# Mutating a minibinder against a metallo-beta-lactamase domain protein

The target is a metallo-beta-lactamase domain-containing protein from Hyphomicrobiales.

Target sequence: MAFDVDIRIVDEGRPDLRSLVEVTEFFEGEVFSENGLTVSALRVDHPPVTDCFALRFDHPEGTVVFSSDTAYFPPLADFASGADILVHEAMLAAGVDRLVARTGNGARLKEHLLASHTFAEQAGAIAETAGVGRLVLHHLIPADDPEISQADWIAAVRKSWPGALTIASDGLVVEIADDSSG

Starting minibinder: MKIETNKGEINLEGVSEIFILQPDKKKKRMRLYIFHIKKDATEEELEKLKKEIEEILKDKNVVYFIRYNN

Computed backbone of the complex, before any changes:
């Protein structure tokens, strides 16, 4: 099943103009640009899905890039270059082994995960190359293994990324602050 | 379960994640909210998420996008 992305944009303080932009199909490059926000897309590697896109949101108050679901995709580093936040999916090798071991279709699951997702240390490498302000890991594989701690995720990422790091949880708030206007 | 917005409804059925970007030009900051919707979330958990998201979406300057389960 193909992964869908809906983008909804609430008006920028203009009550009589309600700009809810709904985008259901993308082409690479600029998706739209309005109200100080530019949204760009890059096709990523998530077989068998061919319409999977990373998204870059450029706003004067902050630039955020989302990897979407993707295998290790080095071109993403150029796409994310200089962003304040890179939100990247991640899997943990030891966690994948545990997940596969407890799944009835384990061999097929492992084959899919290796072909379509990114290890935490690879996400860290992308963040380092891109020079982002903060790496946020989300869509963790596995998400709920009691034998895997936040420290395990951090240790994997630190093999490649020494910068600011957030491991996402439900209701997470990440803030970009301009230190010069304080 | 559905979330009300100023232009329509967001149907939570099949949704795995909601991302909300909230710029604040006055404070020169951007907030990123990440909501992960567990497949086994209870009705109480979903109602709490709905209220939280609806409150954030009252801000007319936010951008959000939704991911669905495969």
């Amino acid at each position: 099943m193909a992964f869908d992305v809906d983008i909804r944009i609430v008006d920028e303080g203009r009550p009589d103009l309600r700009s809810l932009v709904e985008v259901t199909e993308f082409f690479e490059g600029e998706v739209f640009s309005e109200n100080g926000l530019t949204v760009s897309a890059l096709r990523v590697d998530h077989p068998p899905v061919t319409d999977c896109f990373a998204l870059r949101f450029d706003h004067p108050e902050g630039t955020v890039v989302f990897s979407s679901d993707t295998a290790y995709f080095p071109p993403l580093a150029d796409f994310a270059s200089g962003a304040d936040i890179l939100v990247h999916e991640a899997m943990l090798a030891a966690g994948v082994d545990r997940l596969v071991a407890r799944t009835g279709n384990g061999a097929r699951l492992k084959e899919h995960l290796l072909a379509s997702h990114t290890f935490a240390e690879q996400a860290g490498a992308i963040a380092e190359t891109a020079g982002v302000g903060r790496l946020v890991l989300h869509h963790l594989i596995p998400a709920d293994d009691p034998e895997i701690s936040q420290a395990d995720w951090i240790a994997a990422v630190r093999k490649s990324w020494p910068g600011a790091l957030t491991i996402a949880s439900d209701g997470l708030v990440v803030e970009i602050a301009d230190d010069s206007s304080g | 379960m559905k979330i009300e917005t100023n232009k329509g409804e967001i149907n939570l059925e099949g949704v795995s994640e909601i991302f909300i970007l909230q710029p604040d030009k006055k404070k020169k900051r951007m907030r990123l909210y990440i909501f992960h919707i567990k497949k086994d979330a209870t009705e109480e958990e979903l109602e709490k998420l709905k209220k939280e998201i609806e409150e954030i979406l009252k801000d007319k300057n936010v951008v959000y996008f939704i991911r669905y389960n495969n």

Binding was never measured; every structure and outcome here is a computational prediction.

## 1. P23F and K60P

Binder Pro23 rests against target His59 and Glu61, while Lys60, in a binder loop, touches target Val10 and makes a backbone hydrogen bond with Asp11. The double mutant is predicted to bind more strongly than the starting design and becomes the template. Phe23 keeps the same partners, Pro60 has no lasting contact, and binder Met30 and Leu32 pick up target Val64 and Ile85, respectively. Better hydrophobic packing may explain the gain, though neither mutation can be credited alone.

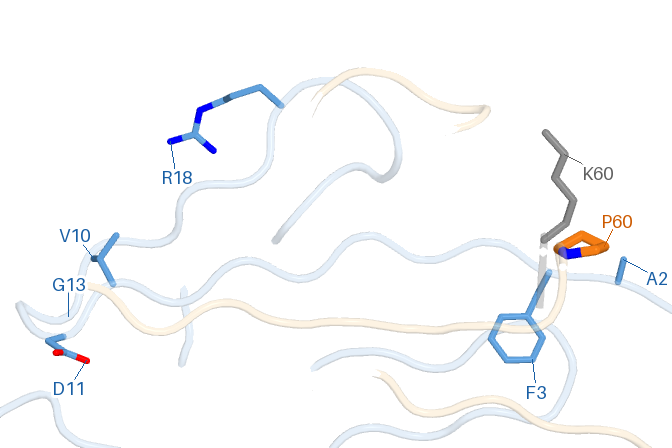
K60P near target Val10 and Asp11, with the old side chain gray, the new one orange and target residues blue. Each close-up shows one of several predicted models, with close polar atoms joined by dashes; a bond that most other predictions lack is treated as absent in the text.

## 2. N70D

The binder's C-terminal Asn70 makes no consistent contact with the target. The mutant's affinity is estimated to be close to the template's, so Asn70 stays. Asp70 reaches target Met1, but a contact between two chain ends is probably worth little.

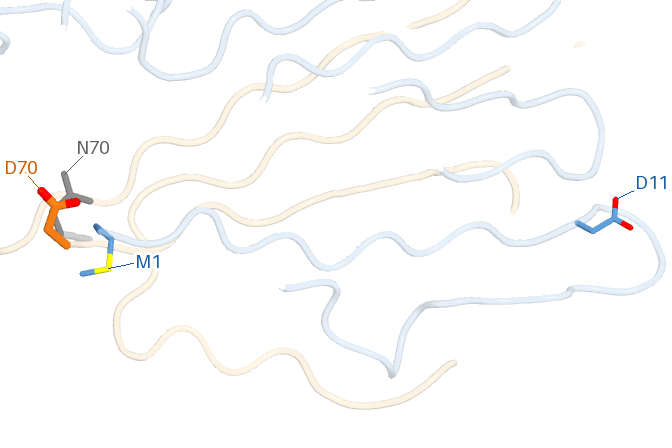
N70D with target Met1 and Asp11.

## 3. K38F

Lys38 lies in a binder loop, with no regular partner on the target. For predicted binding, K38F is inconsequential, and it is not kept. Phe38 leans on target Asp170, a poor match for an aromatic ring, while binder Leu32 loses target Ile85 and minor contacts form elsewhere.

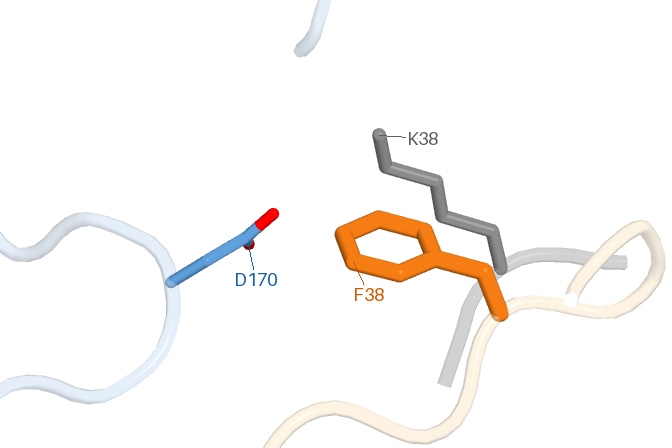
K38F with target Asp170.

## 4. V63E and N70E

Binder Val63 sits on a strand against target Leu37 and Phe57; Asn70 is still free. With these mutations, the modelled interface becomes much weaker, and the template stands. The binder shifts, Glu63 hydrogen-bonds to target His59, and Glu70 only grazes target Met1. Since an acid was tolerated at position 70, the likelier culprit is the charge placed on a hydrophobic patch at 63.

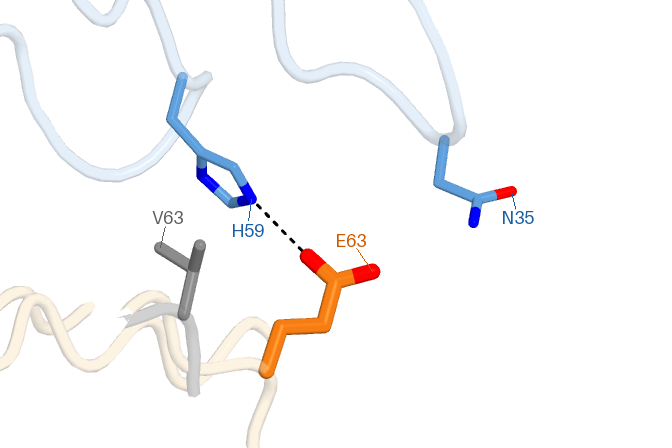
V63E with target Asn35 and His59, the old binder superposed on the new pose.

## 5. K28N and M30V

Binder Lys28 holds target Asp178 through a salt bridge and a backbone hydrogen bond. Binder Met30 lies among target Gly62, Val64, Ile85 and Ile176, and its backbone pairs with Ile176. Swapped into the template, these mutations severely impair predicted binding and are dropped. In the shifted pose, Asn28 just brushes target Glu61 and Val30 retains only target Val64. Valine is probably too short for this pocket, although the lost grip on Asp178 could matter too.

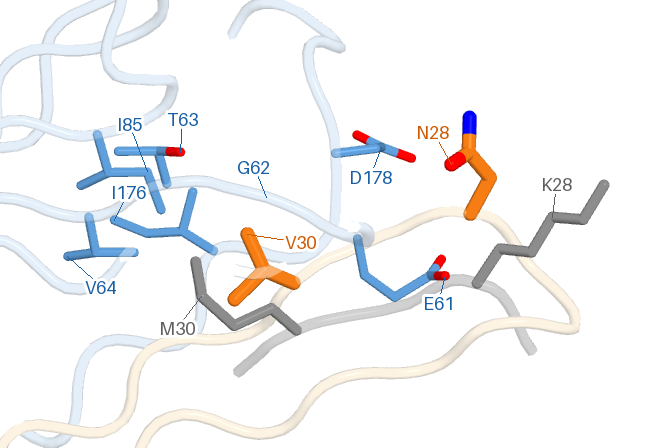
M30V and K28N with target Glu61, Val64, Ile85, Ile176 and Asp178.

## 6. K7D

Lys7, in a binder loop, touches target Leu20. The mutant is expected to bind about as strongly as the template, which is unchanged. Asp7 meets target Pro15 instead, and the indifference to charge reversal suggests a peripheral contact.

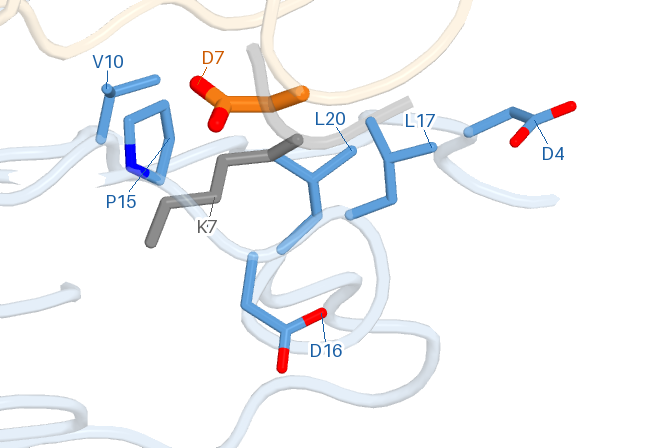
K7D with target Pro15, Asp16 and Leu20.

## 7. M30S and L32G

Binder Met30 fills the pocket by target Val64 and Ile176. Leu32, on the same face of the strand, contacts target Phe66 and Ile85 and pairs its backbone with Val174. Estimated affinity falls far below the template's, and the mutant is set aside. No reliable bound arrangement emerges, so there are no new contacts to read. Presumably the mutations strip away too much hydrophobic surface, and glycine may also loosen the strand.

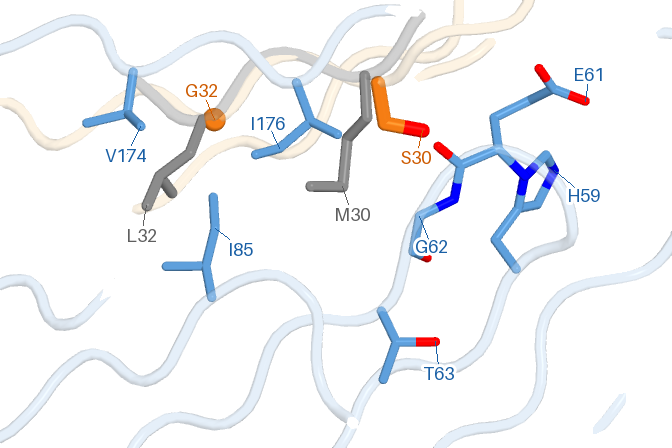
M30S and L32G with target Ile85, Val174 and Ile176, the mutant superposed on the template's pose.

## 8. L21Q and F23V

Binder Leu21 covers target Phe57, Val64 and Phe66, with binder Phe23 alongside on target His59 and Glu61. This pair is very harmful to computed binding and is not retained. Again the binder cannot be placed with confidence. A polar amide on that nonpolar surface is a plausible cause, but the smaller side chain at 23 may contribute.

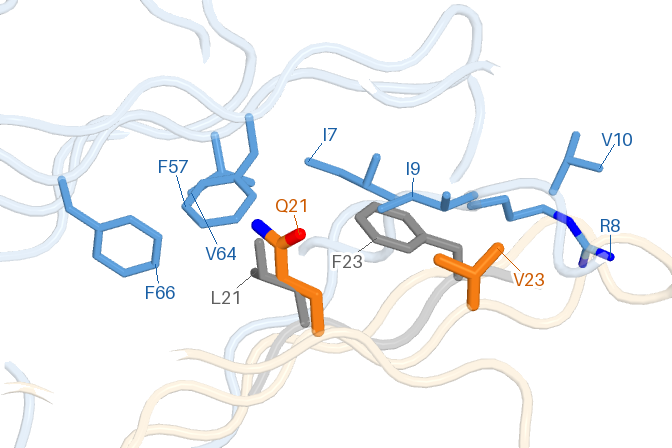
L21Q and F23V with target Phe57, Val64 and Phe66.

## 9. R31Q

Binder Arg31 lies against target Glu175 and forms a salt bridge with it. Under R31Q, the predicted interface becomes weaker, so arginine stays. Gln31 still touches and hydrogen-bonds to Glu175, but binder Lys28 and Arg29 lose their packing on target Asp178 and Glu175. The charge pair seems to steady this end of the strand in a way a neutral hydrogen bond cannot.

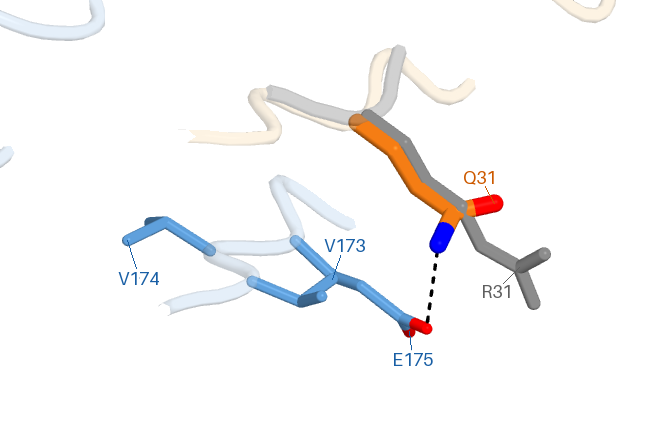
R31Q with target Val173, Val174 and Glu175.

## 10. L49K and F65Y

Leu49, on the binder's helix, has no stable target contact, whereas binder Phe65 sits against target Ile7, Phe57 and Phe66. Together the mutations boost predicted binding, and this mutant becomes the template. Lys49 forms a salt bridge with target Asp170. Tyr65 keeps both target phenylalanines and trades Ile7 for Val5 and Leu55. Either the new charge pair or the resettled ring could be responsible.

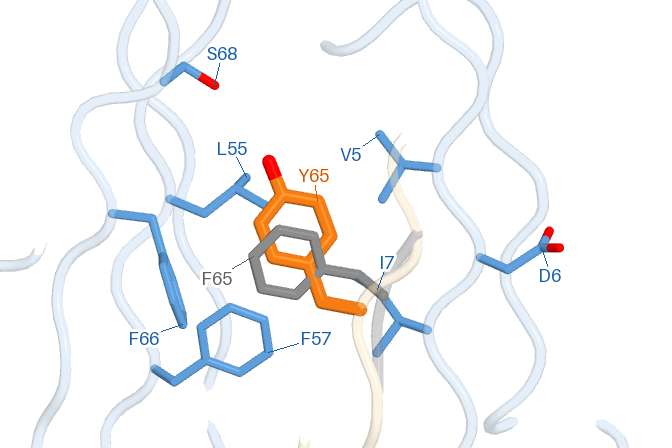
F65Y with target Val5, Ile7, Leu55, Phe57 and Phe66.

## 11. K7R and F23H

In this template, binder Lys7 touches target Val10 and hydrogen-bonds to Ser19 and the backbone of Ile9 and Asp16. Binder Phe23 remains on target His59 and Glu61. The mutant is predicted to bind far less strongly, and the template holds. The pose moves: Arg7 pairs with target Asp4, His23 adds target Phe3, and binder Lys28 releases target Asp178. Position 7 tolerated aspartate earlier, which casts suspicion on the more polar ring at 23 without clearing the arginine.

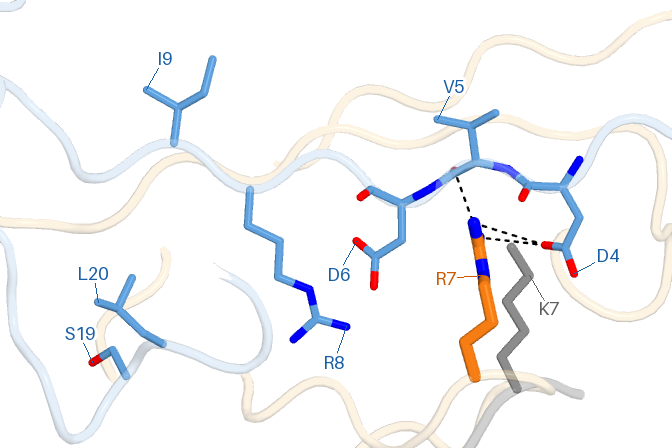
K7R with target Asp4, Val5, Asp6, Ile9 and Ser19.

## 12. H36E and K49R

Both binder residues engage target Asp170, His36 through a backbone hydrogen bond and Lys49 through its salt bridge. Estimated affinity stays near the template's, and neither mutation is adopted. Both interactions survive, and Glu36 also lies against target His138 and Asp170. Arginine apparently does lysine's job, while the backbone bond needs no particular side chain.

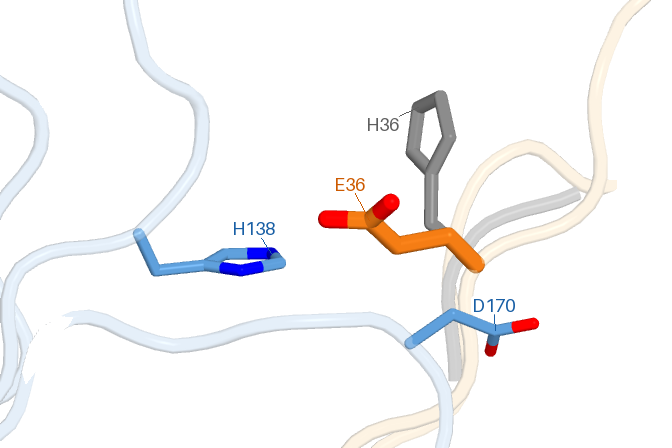
H36E with target His138 and Asp170.

## 13. R29Y and Y33V

Binder Arg29 lies across target Glu175 and Ala177, and binder Tyr33 on target Val173. The mutations are highly detrimental to modelled binding and are left behind. The new residues keep the same partners, though binder Ile34 stops packing on target Leu172 and binder Met30 leaves target Glu61. These modest changes do not explain so large a drop; lost charge near Glu175 and thinner cover over Val173 are both possibilities.

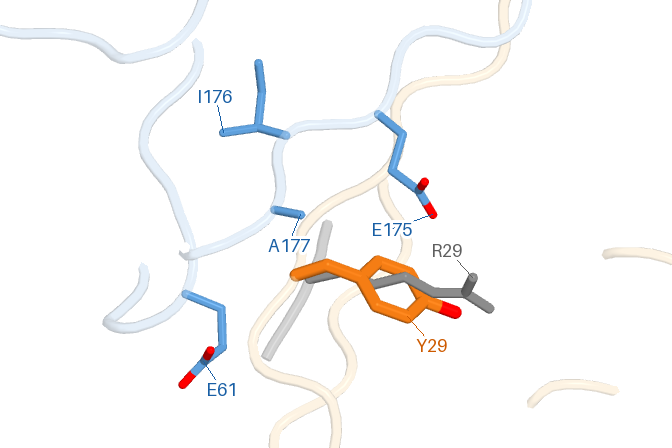
R29Y with target Glu175, Ile176 and Ala177.

## 14. H36L

Binder His36 contributes only its backbone hydrogen bond to target Asp170. With leucine here, the predicted interface becomes stronger, and the mutant is the new template. Leu36 keeps that bond and settles against target Ser169 and Asp170. Binder Phe19 gains target Val87, and binder Arg67 hydrogen-bonds to target Ser68. Glutamate also added packing here without apparent benefit, so leucine's nonpolar character may be what helps seat the strand.

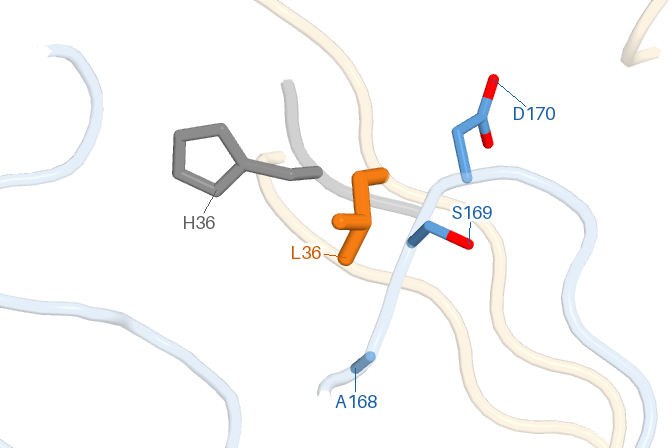
H36L with target Ala168, Ser169 and Asp170.

## 15. F23Y and R67E

Binder Phe23 now contacts target Leu37 and His59, while binder Arg67 hydrogen-bonds to target Ser68 and forms a salt bridge with Asp69. These mutations sharply reduce predicted binding and are discarded. Glu67 lies close to Asp69, replacing attraction with likely repulsion. Tyr23 may share the blame: it leaves target Leu37 for Phe3 and Glu61, and binder Lys28 loses target Asp178, as it did in the His23 mutant.

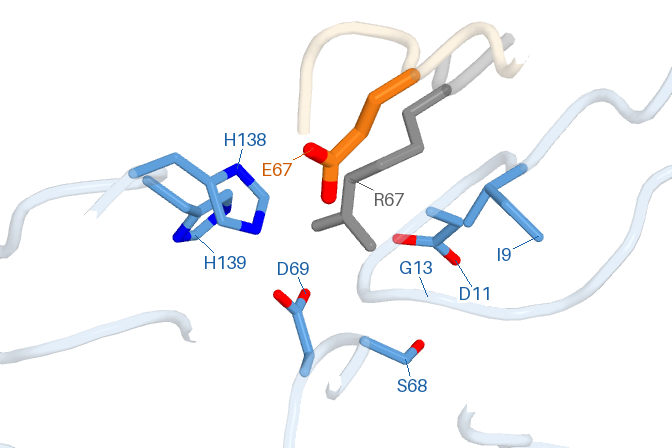
R67E with target Ser68, Asp69, His138 and His139.

## What this target wants from a binder

The best design is mutant 14, carrying P23F, H36L, L49K, K60P and F65Y. It is predicted to bind far better than the starting design, with a confidently modelled interface.

Final sequence: MKIETNKGEINLEGVSEIFILQFDKKKKRMRLYIFLIKKDATEEELEKKKKEIEEILKDPNVVYYIRYNN

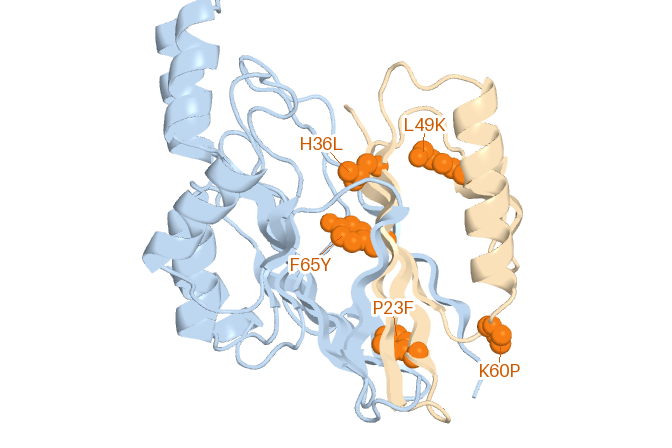
The final complex, with the target pale blue, the binder pale orange and side chains that differ from the start as orange spheres.

The predictions favor a binder strand, residues 28 to 36, whose backbone pairs with the target between Asp170 and Asp178. Beside it, they favor hydrophobic binder side chains (Phe19, Leu21, Phe23, Met30, Leu32, Val63 and Tyr65) covering target Leu37, Leu55, Phe57, Val64, Phe66 and Ile85. Leucine is preferred over histidine at binder position 36.

Around this core, the favored design sets positive charges against target acids: binder Arg31 with Glu175, Lys49 (or arginine) with Asp170, and Arg67 with Asp69. Binder Lys28, Arg29 and Tyr33 are best retained, whereas positions 7, 38 and 70 each accept a substitution with little predicted effect.

The predictions argue against shrinking the core side chains or making them more polar, neutralizing binder Arg31, and placing an acid beside target Asp69. Of these warnings, only the one for Arg31 rests on an isolated mutation; the others are inferred from double mutants.